# Fitting a nanobody to the helical surface of Cmr5

An exposed phenylalanine marks our site on Cmr5, a CRISPR type III-B/RAMP module-associated protein from Cyclobacteriaceae. Hydrophobic residues flank it, and acidic ones lie nearby. All structures and outcomes here are model predictions; none comes from an experiment.

Target sequence: MNKRIEQMIPLAFSAVEESQGLVENGAISKQYNGYIASFGASVVLSGMLMSLIYNHRNSTDQHRVRSEKDKSPLFRALFQVVKQYRNDTASQSGDLLAYYQACTDKRLLKSQIMDAAVAIKLVVRTFKLVD

Starting nanobody: QVQLQESGGGLVQAGSSLRLACAATGSKYKLRVMGWYRQAPGKQRGMVAIISIDGNALYADSVKGRFTISRDNAKNTVYLQMNSLKPEDTATYYCHAIETVRVNGPRPPYWYWGQGTQVTVSS

Predicted structure:
């Protein structure tokens, strides 16, 4: 296992359990398992910026496609893992998209986001998955 | 400050079992994550098992099916039941804990490590 992913796993447990709307009644919707996997594939195919823009659009209640769950709990957890791993207490960015856009070293941040997504995926799969 | 105290290490023959315990004291917040890491001489410290406050656990592939992590939240204690021990399991075992942060807080979690307990498995 990648050392960065291993260091992120405890952070991912904390972030997943603390993100309001992600764990409900001790379980996680199967859709969130699908969304984190789809995010990883999207970054490979379409790049980080477009992947974050797409998932940011789906986090707003006014623009969410009828059949999709609100993805914001998942992306809040992802953002928390990345910020905590980086020990970044100075950033004023409100979400992962803004954080990525403001970052000067986008290559490193992209790899950290991808490793955090893997850590979250591994953690989500330890929960009971429902739907 | 959180202090972590490991116990239960020792010298055993291959195929034997050991049970490690780690008691945490002095926490101001919930210990959302507790776990075990190990380091053999000449190797990097690696994850063995992690458990959340709700009992969800993740294991390293090398210990799946042989080791079981559990915790007692009332005592802030994490356990590692190690069965079918192999010489490759010989290492110093370190307790690990993360003291929770509030939801929506930007604060990094507080990371804590024990002093370590030696497990030696002879062939």
């Amino acid at each position: 296992m990648n050392k960065r992913i291993e260091q992120m796993i405890p952070l991912a447990f904390s972030a997943v359990e603390e993100s309001q709307g992600l764990v409900e009644n001790g379980a996680i919707s199967k859709q969130y398992n699908g969304y984190i996997a789809s995010f990883g594939a999207s970054v490979v195919l379409s790049g980080m910026l477009m992947s974050l823009i797409y998932n940011h659009r789906n986090s707003t209640d006014q623009h969410r496609v009828r059949s999709e769950k609100d993805k914001s709990p998942l992306f809040r957890a992802l953002f928390q893992v990345v910020k905590q791993y980086r020990n970044d207490t100075a950033s004023q960015s409100g979400d992962l998209l803004a954080y990525y856009q403001a970052c000067t070293d986008k290559r490193l941040l992209k790899s950290q986001i991808m490793d955090a997504a893997v850590a979250i995926k591994l953690v989500v799969r330890t929960f009971k998955l429902v739907d | 400050q959180v202090q972590l105290q490991e116990s239960g290490g020792g010298l055993v023959q291959a195929g034997s079992s050991l049970r490690l315990a780690c008691a945490a004291t002095g926490s101001k917040y919930k210990l959302r994550v507790m776990g075990w890491y190990r380091q053999a001489p000449g190797k990097q410290r690696g994850m063995v098992a992690i458990i959340s406050i709700d009992g969800n656990a993740l294991y390293a592939d090398s210990v799946k099916g042989r080791f079981t992590i559990s915790r007692d939240n009332a005592k802030n204690t994490v356990y590692l039941q190690m069965n079918s021990l192999k010489p490759e399991d010989t290492a110093t075992y370190y307790c690990h804990a993360i003291e929770t942060v509030r939801v929506n807080g930007p604060r990094p979690p507080y990371w804590y490590w024990g002093q370590g307990t030696q497990v030696t498995v002879s062939s």

Numbering is sequential along each chain, with no antibody scheme. Initially, the nanobody's CDR2 loop covers the target's Phe13, CDR1 and CDR3 reach its Pro10 and Glu18, and the framework hydrogen-bonds to its Lys3 and Glu6. Each trial mutates the template, the best nanobody so far, and is compared with it.

## Trial 1: leucine 58 to threonine, isoleucine 98 to valine

These mutations are expected to reduce affinity greatly. In the template, Leu58 of CDR2 rests on the target's Ile9, Phe13 and Thr126, and Ile98 of CDR3 on its Pro10. Both replacements are smaller and may cover less hydrophobic surface, but the model finds no reliable pose to inspect.

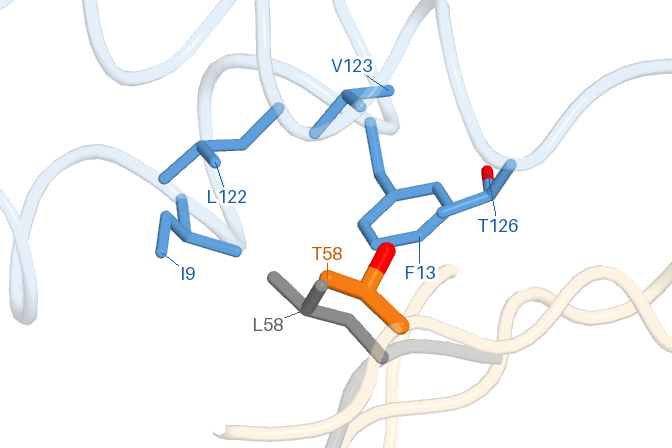
Leucine 58 to threonine (old side chain gray, new orange), with the target's Ile9, Phe13 and Thr126 in blue. Each close-up shows one of several predicted models, with close polar atoms joined by dashes; the discussion ignores those that don't recur across predictions.

## Trial 2: aspartate 54 to glycine, proline 108 to isoleucine

This pair is expected to enhance affinity greatly and becomes the template. Asp54 in CDR2 lies near the target's Glu17, so glycine plausibly relieves charge repulsion. In CDR3, Pro108's contact with the target's Asn87 disappears, and isoleucine finds no steady partner here. The neighboring Arg107 gains a salt bridge to the target's Glu18. We cannot divide the credit between the mutations.

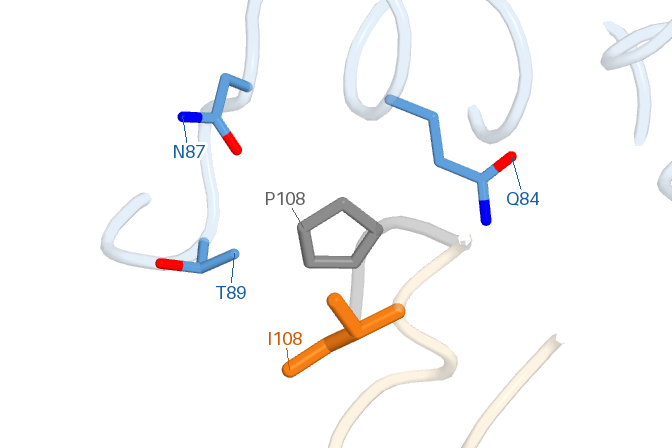
Proline 108 to isoleucine, with the target's Gln84, Asn87 and Thr89.

## Trial 3: isoleucine 53 to leucine, leucine 58 to isoleucine

These CDR2 swaps are expected to hurt, so the template stays. Either residue at 53 only grazes the target's Glu17. Ile58 keeps leucine's target partners, which now include Leu122, and adds Val123. The contacts do not explain the decline, though branching nearer the backbone may fit less comfortably.

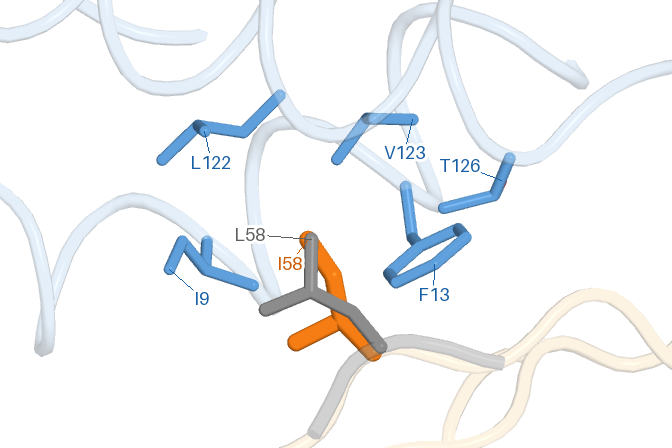
Leucine 58 to isoleucine, with the target's Phe13, Leu122 and Val123.

## Trial 4: isoleucine 50 to methionine, arginine 107 to asparagine

Together these are expected to hurt badly. At 50 in CDR2, methionine leaves the target's Phe13 for its Pro10. Asn107 keeps the backbone hydrogen bond to the target's Gln84 but offers its Glu18 a neutral hydrogen bond in place of a salt bridge. Either change could be costly.

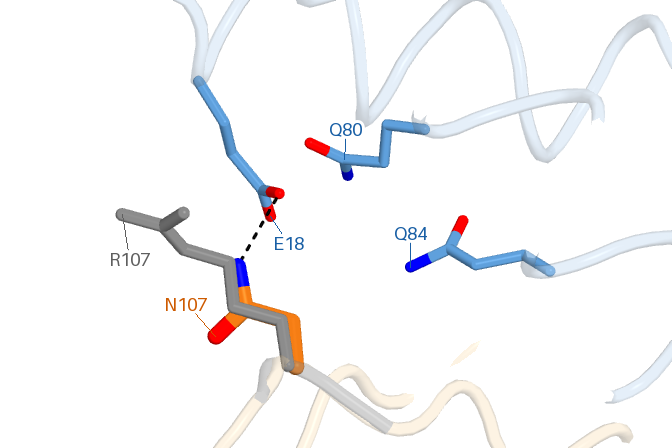
Arginine 107 to asparagine, with the target's Glu18, Gln80 and Gln84.

## Trial 5: leucine 58 to isoleucine, proline 109 to serine

The combination is expected to reduce affinity sharply. This time Ile58 loses the target's Ile9. In CDR3, Pro109 lies against the target's Leu11 and Gln84, whereas serine only hydrogen-bonds to Gln84. Arg107 also loses its backbone bond to that glutamine, so proline's rigid ring may help position the loop.

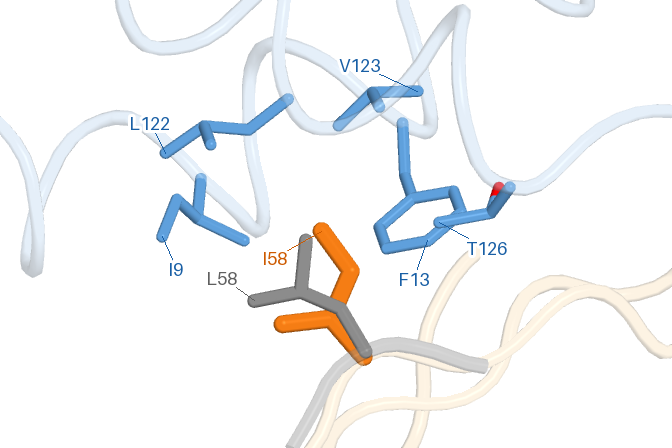
Leucine 58 to isoleucine, with the target's Ile9, Phe13 and Leu122.

## Trial 6: leucine 58 to threonine, isoleucine 98 to glutamate

Again the mutations are expected to hurt severely, and no dependable pose emerges. Threonine brings a short, polar side chain to the position facing the target's Phe13, and glutamate brings a charge to the one facing its Pro10. Neither seems suited to such nonpolar partners.

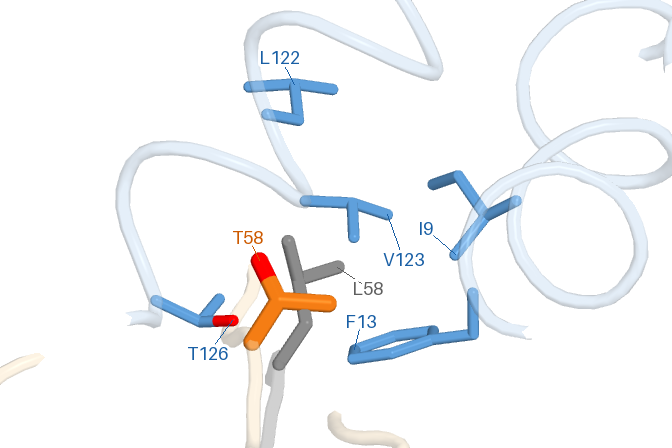
Leucine 58 to threonine, with the target's Ile9, Phe13 and Leu122.

## Trial 7: valine 33 to isoleucine, leucine 58 to alanine

This pair is expected to reduce affinity greatly. Val33 in CDR1 touches the target's Pro10, where isoleucine might be crowded. Alanine at 58 probably cannot span the patch around the target's Phe13. The model cannot place the nanobody with confidence, so both explanations remain conjecture.

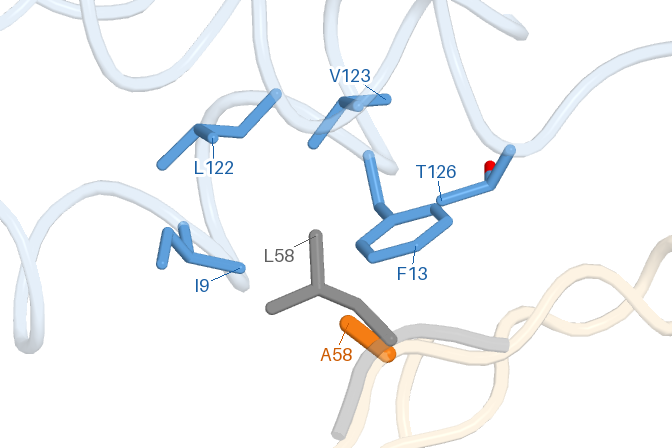
Leucine 58 to alanine, with the target's Ile9, Phe13 and Thr126.

## Trial 8: leucine 58 to tryptophan, arginine 107 to glutamate

These changes are expected to hurt substantially. Trp58 keeps the target's Phe13 and reaches its Met1, but gives up Ile9, Leu122 and Thr126, perhaps because the indole is too bulky. Glu107 replaces the salt bridge to the target's Glu18 with a meeting of two negative charges.

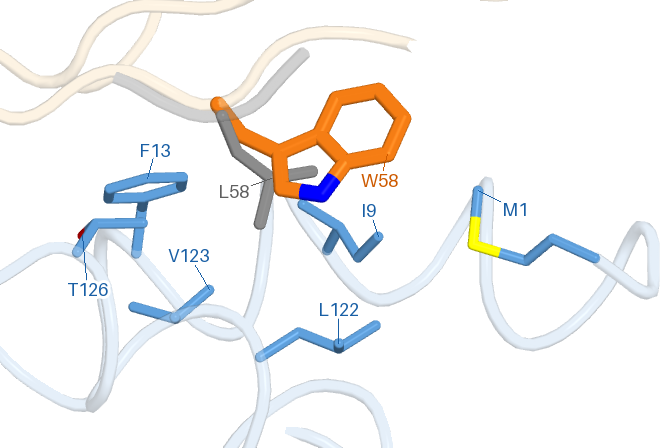
Leucine 58 to tryptophan, with the target's Met1, Ile9 and Phe13.

## Trial 9: isoleucine 98 to leucine, arginine 107 to lysine

These CDR3 mutations are expected to enhance affinity, and both are carried forward. Leu98 keeps the target's Pro10 and also reaches its Leu11, extending the hydrophobic contact. Lys107 preserves the salt bridge to the target's Glu18 and the backbone bond to its Gln84. The nanobody's Thr100 also hydrogen-bonds to Glu18, and its Pro106 meets the target's Thr89. The wider reach of leucine is a plausible contributor, though it is not tested alone.

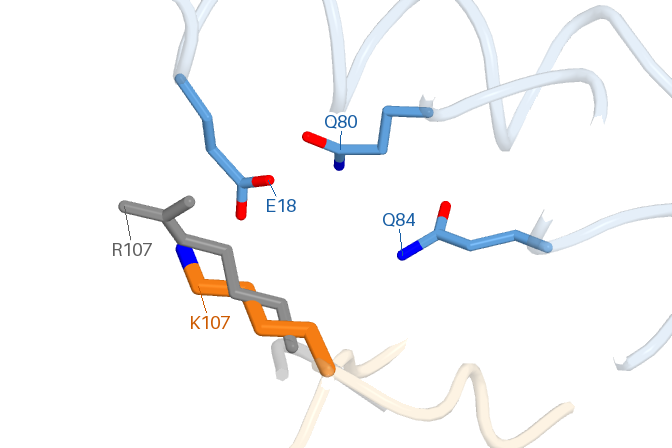
Arginine 107 to lysine, with the target's Glu18, Gln80 and Gln84.

## Trial 10: leucine 98 to phenylalanine, threonine 100 to tryptophan

Adding these aromatics to CDR3 is expected to reduce affinity greatly. Phe98 trades the target's Leu11 for its Ser14. Trp100 keeps threonine's hydrogen bond to the target's Glu18 and adds contacts with Ser14 and Gln84. However, Lys107 loses its salt bridge, and Ile108 leaves the target's Thr89, which it touches in the template. The added bulk may displace the loop.

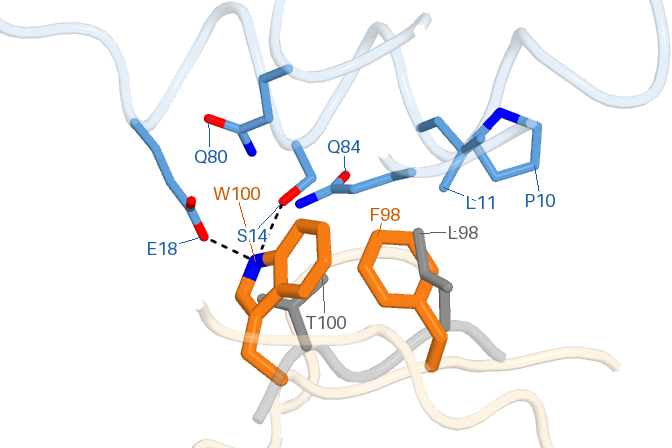
Leucine 98 to phenylalanine and threonine 100 to tryptophan, with the target's Leu11, Ser14 and Glu18.

## Trial 11: leucine 98 to glutamine, isoleucine 108 to arginine

The pair is expected to hurt. Gln98 hydrogen-bonds to the target's Ser14 but abandons its Pro10 and Leu11, while Arg108 only brushes Asn87 and Thr89. One polar bond seems poor compensation for the lost packing.

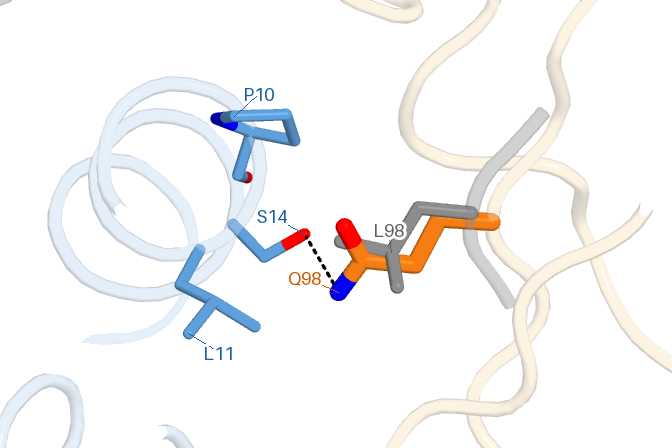
Leucine 98 to glutamine, with the target's Pro10, Leu11 and Ser14.

## Trial 12: leucine 58 to phenylalanine, proline 106 to glutamine

These mutations are expected to leave affinity about the same, and the template stays. Phe58 keeps the target's Ile9, Phe13 and Leu122, exchanging Thr126 for Met1. Gln106 in CDR3 loosens the contact with the target's Thr89. Unlike tryptophan, phenylalanine still covers most of leucine's patch, which may be why it appears tolerated.

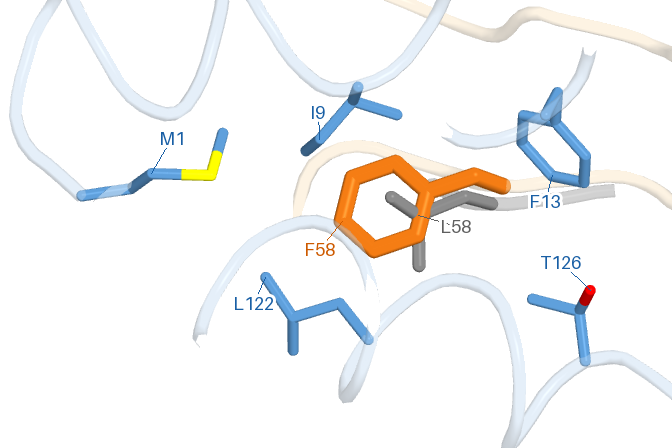
Leucine 58 to phenylalanine, with the target's Met1, Ile9, Phe13 and Leu122.

## Trial 13: serine 52 to isoleucine, histidine 96 to valine

This pair is expected neither to help nor to hurt, and is not kept. In CDR2, Ile52 gives up serine's hydrogen bond to the target's Glu17 but lies against Phe13, Glu17 and Phe127. In CDR3, Val96 loses histidine's faint contact with the target's Pro10. The nanobody's Arg32 shifts its salt bridge from Glu18 to Glu17. Gains and losses may cancel.

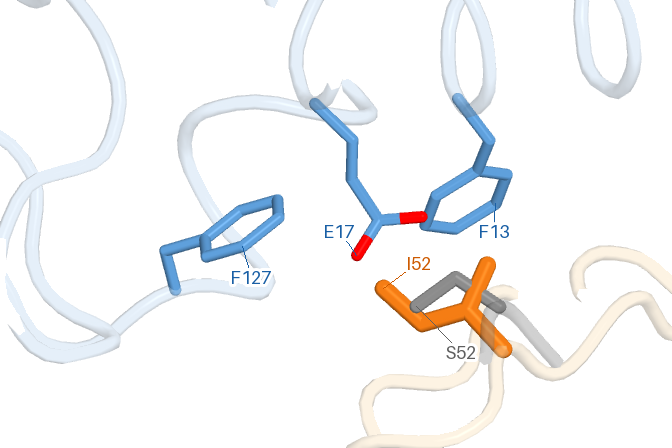
Serine 52 to isoleucine, with the target's Phe13, Glu17 and Phe127.

## Trial 14: valine 33 to phenylalanine, alanine 57 to valine

Enlarging these side chains is expected to hurt greatly, and no trustworthy pose results. In the template, Val33 meets the target's Pro10, while Ala57 of CDR2 only skims its Phe13 and Thr126. Crowding at either position is possible.

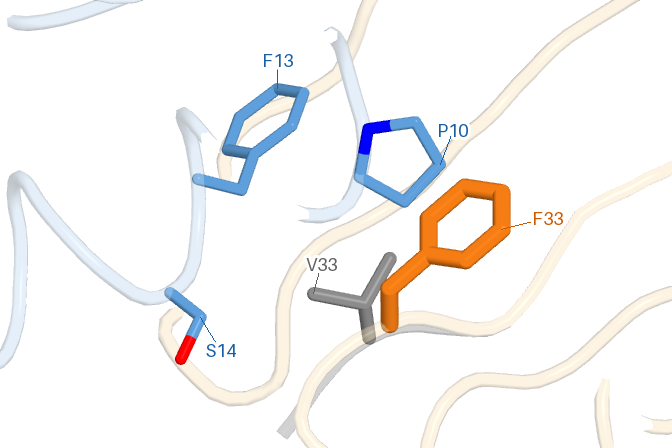
Valine 33 to phenylalanine, with the target's Pro10, Phe13 and Ser14.

## Trial 15: asparagine 56 to histidine, tryptophan 111 to asparagine

These mutations are expected to help, giving a new template. In CDR2, His56 keeps asparagine's hydrogen bond to the backbone of the target's Thr126 and its contact with Phe127. In CDR3, Asn111 gives up tryptophan's contacts with the target's Pro10 and Leu11, while the nanobody's Ile50 and His96 settle against Pro10. Removing the indole may allow closer seating, but the contacts do not clearly explain the gain.

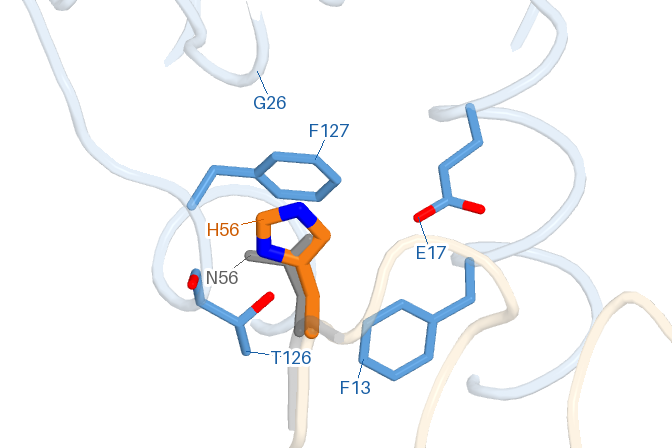
Asparagine 56 to histidine, with the target's Thr126 and Phe127.

## Trial 16: glycine 55 to leucine, proline 106 to histidine

Affinity is expected to stay about level, so the template stands. Neither residue at 55 in CDR2 holds a contact with the target. His106 keeps the target's Thr89 and adds a hydrogen bond to its backbone, which may be too exposed to solvent to matter.

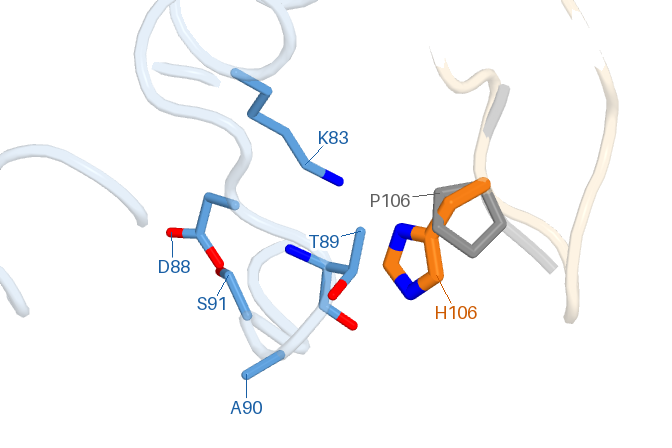
Proline 106 to histidine, with the target's Lys83, Asp88 and Thr89.

## Trial 17: histidine 56 to asparagine, proline 106 to glutamate

This pair is expected to make little difference and is set aside. Asn56 makes the same target contacts as histidine. Glu106 leaves the target's Thr89 and scarcely reaches its Lys83, and the nanobody's Lys107 loses its salt bridge without an evident penalty. The result hints that trial 15 owes more to position 111, though the second mutation clouds the comparison.

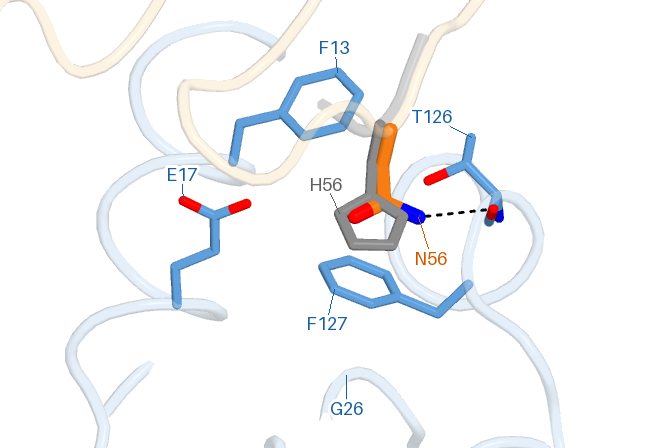
Histidine 56 to asparagine, with the target's Thr126 and Phe127.

## Trial 18: arginine 32 to glutamate, glycine 54 to asparagine

These mutations are expected to have no clear effect on affinity, and the template stays. In CDR1, Glu32 hydrogen-bonds to the target's Ser14 and loses arginine's salt bridge to Glu18, but the nanobody's Arg102 forms one instead, perhaps compensating. Asn54, uncharged like glycine, hydrogen-bonds to the target's Glu17, while the nanobody's Ser52 loses its own bond there.

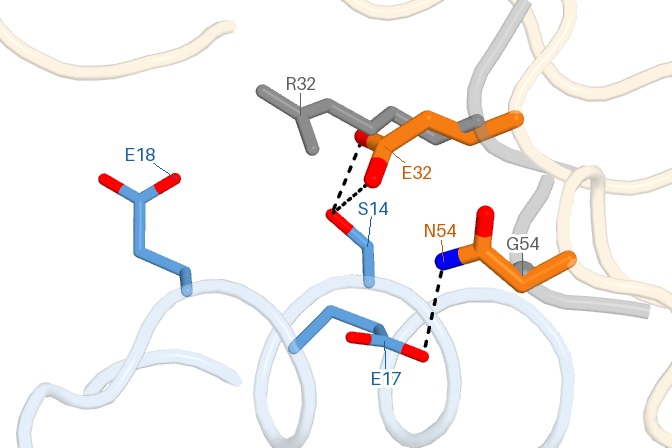
Arginine 32 to glutamate and glycine 54 to asparagine, with the target's Ser14, Glu17 and Glu18.

## The final design

The best design comes from trial 15 and carries Gly54, His56, Leu98, Lys107, Ile108 and Asn111. It is expected to bind far more strongly than the starting nanobody, and its interface is modelled with confidence.

Final nanobody: QVQLQESGGGLVQAGSSLRLACAATGSKYKLRVMGWYRQAPGKQRGMVAIISIGGHALYADSVKGRFTISRDNAKNTVYLQMNSLKPEDTATYYCHALETVRVNGPKIPYNYWGQGTQVTVSS

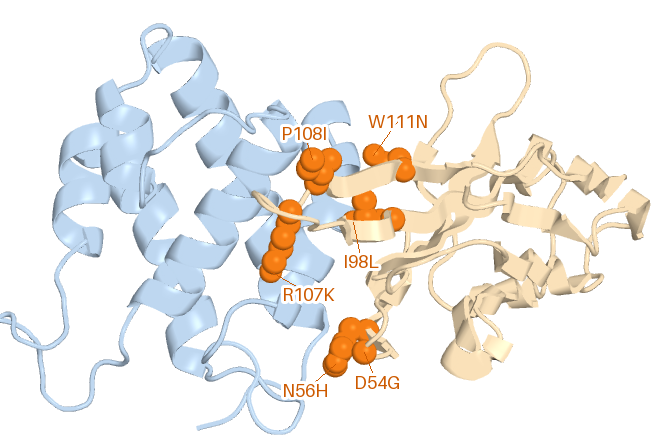
The final complex, with the target pale blue, the nanobody pale orange and side chains that differ from the start as orange spheres.

## What this target wants from a binder

Because the mutations come in pairs, preferences at single positions are inferences. The predictions favor close hydrophobic cover of the target's Ile9, Pro10, Leu11 and Phe13, supplied by the nanobody's Val33, Ile50, Leu58, Leu98 and Pro109. Position 58 appears to suit leucine and tolerate phenylalanine, while designs with alanine, threonine, isoleucine or tryptophan there fare worse. Leucine is favored at 98, and designs with added bulk at 33 or 100 do poorly.

Around this core, the predictions favor an uncharged residue at 54, beside the target's Glu17, and a positive one at 107, beside its Glu18, although no particular salt bridge seems indispensable. Histidine or asparagine at 56 can bond to the backbone of the target's Thr126. Positions 55 and 106 appear permissive, and 111 does not need an aromatic ring. The main things to avoid are acidic side chains facing the target's glutamates and polar ones in place of the hydrophobic core.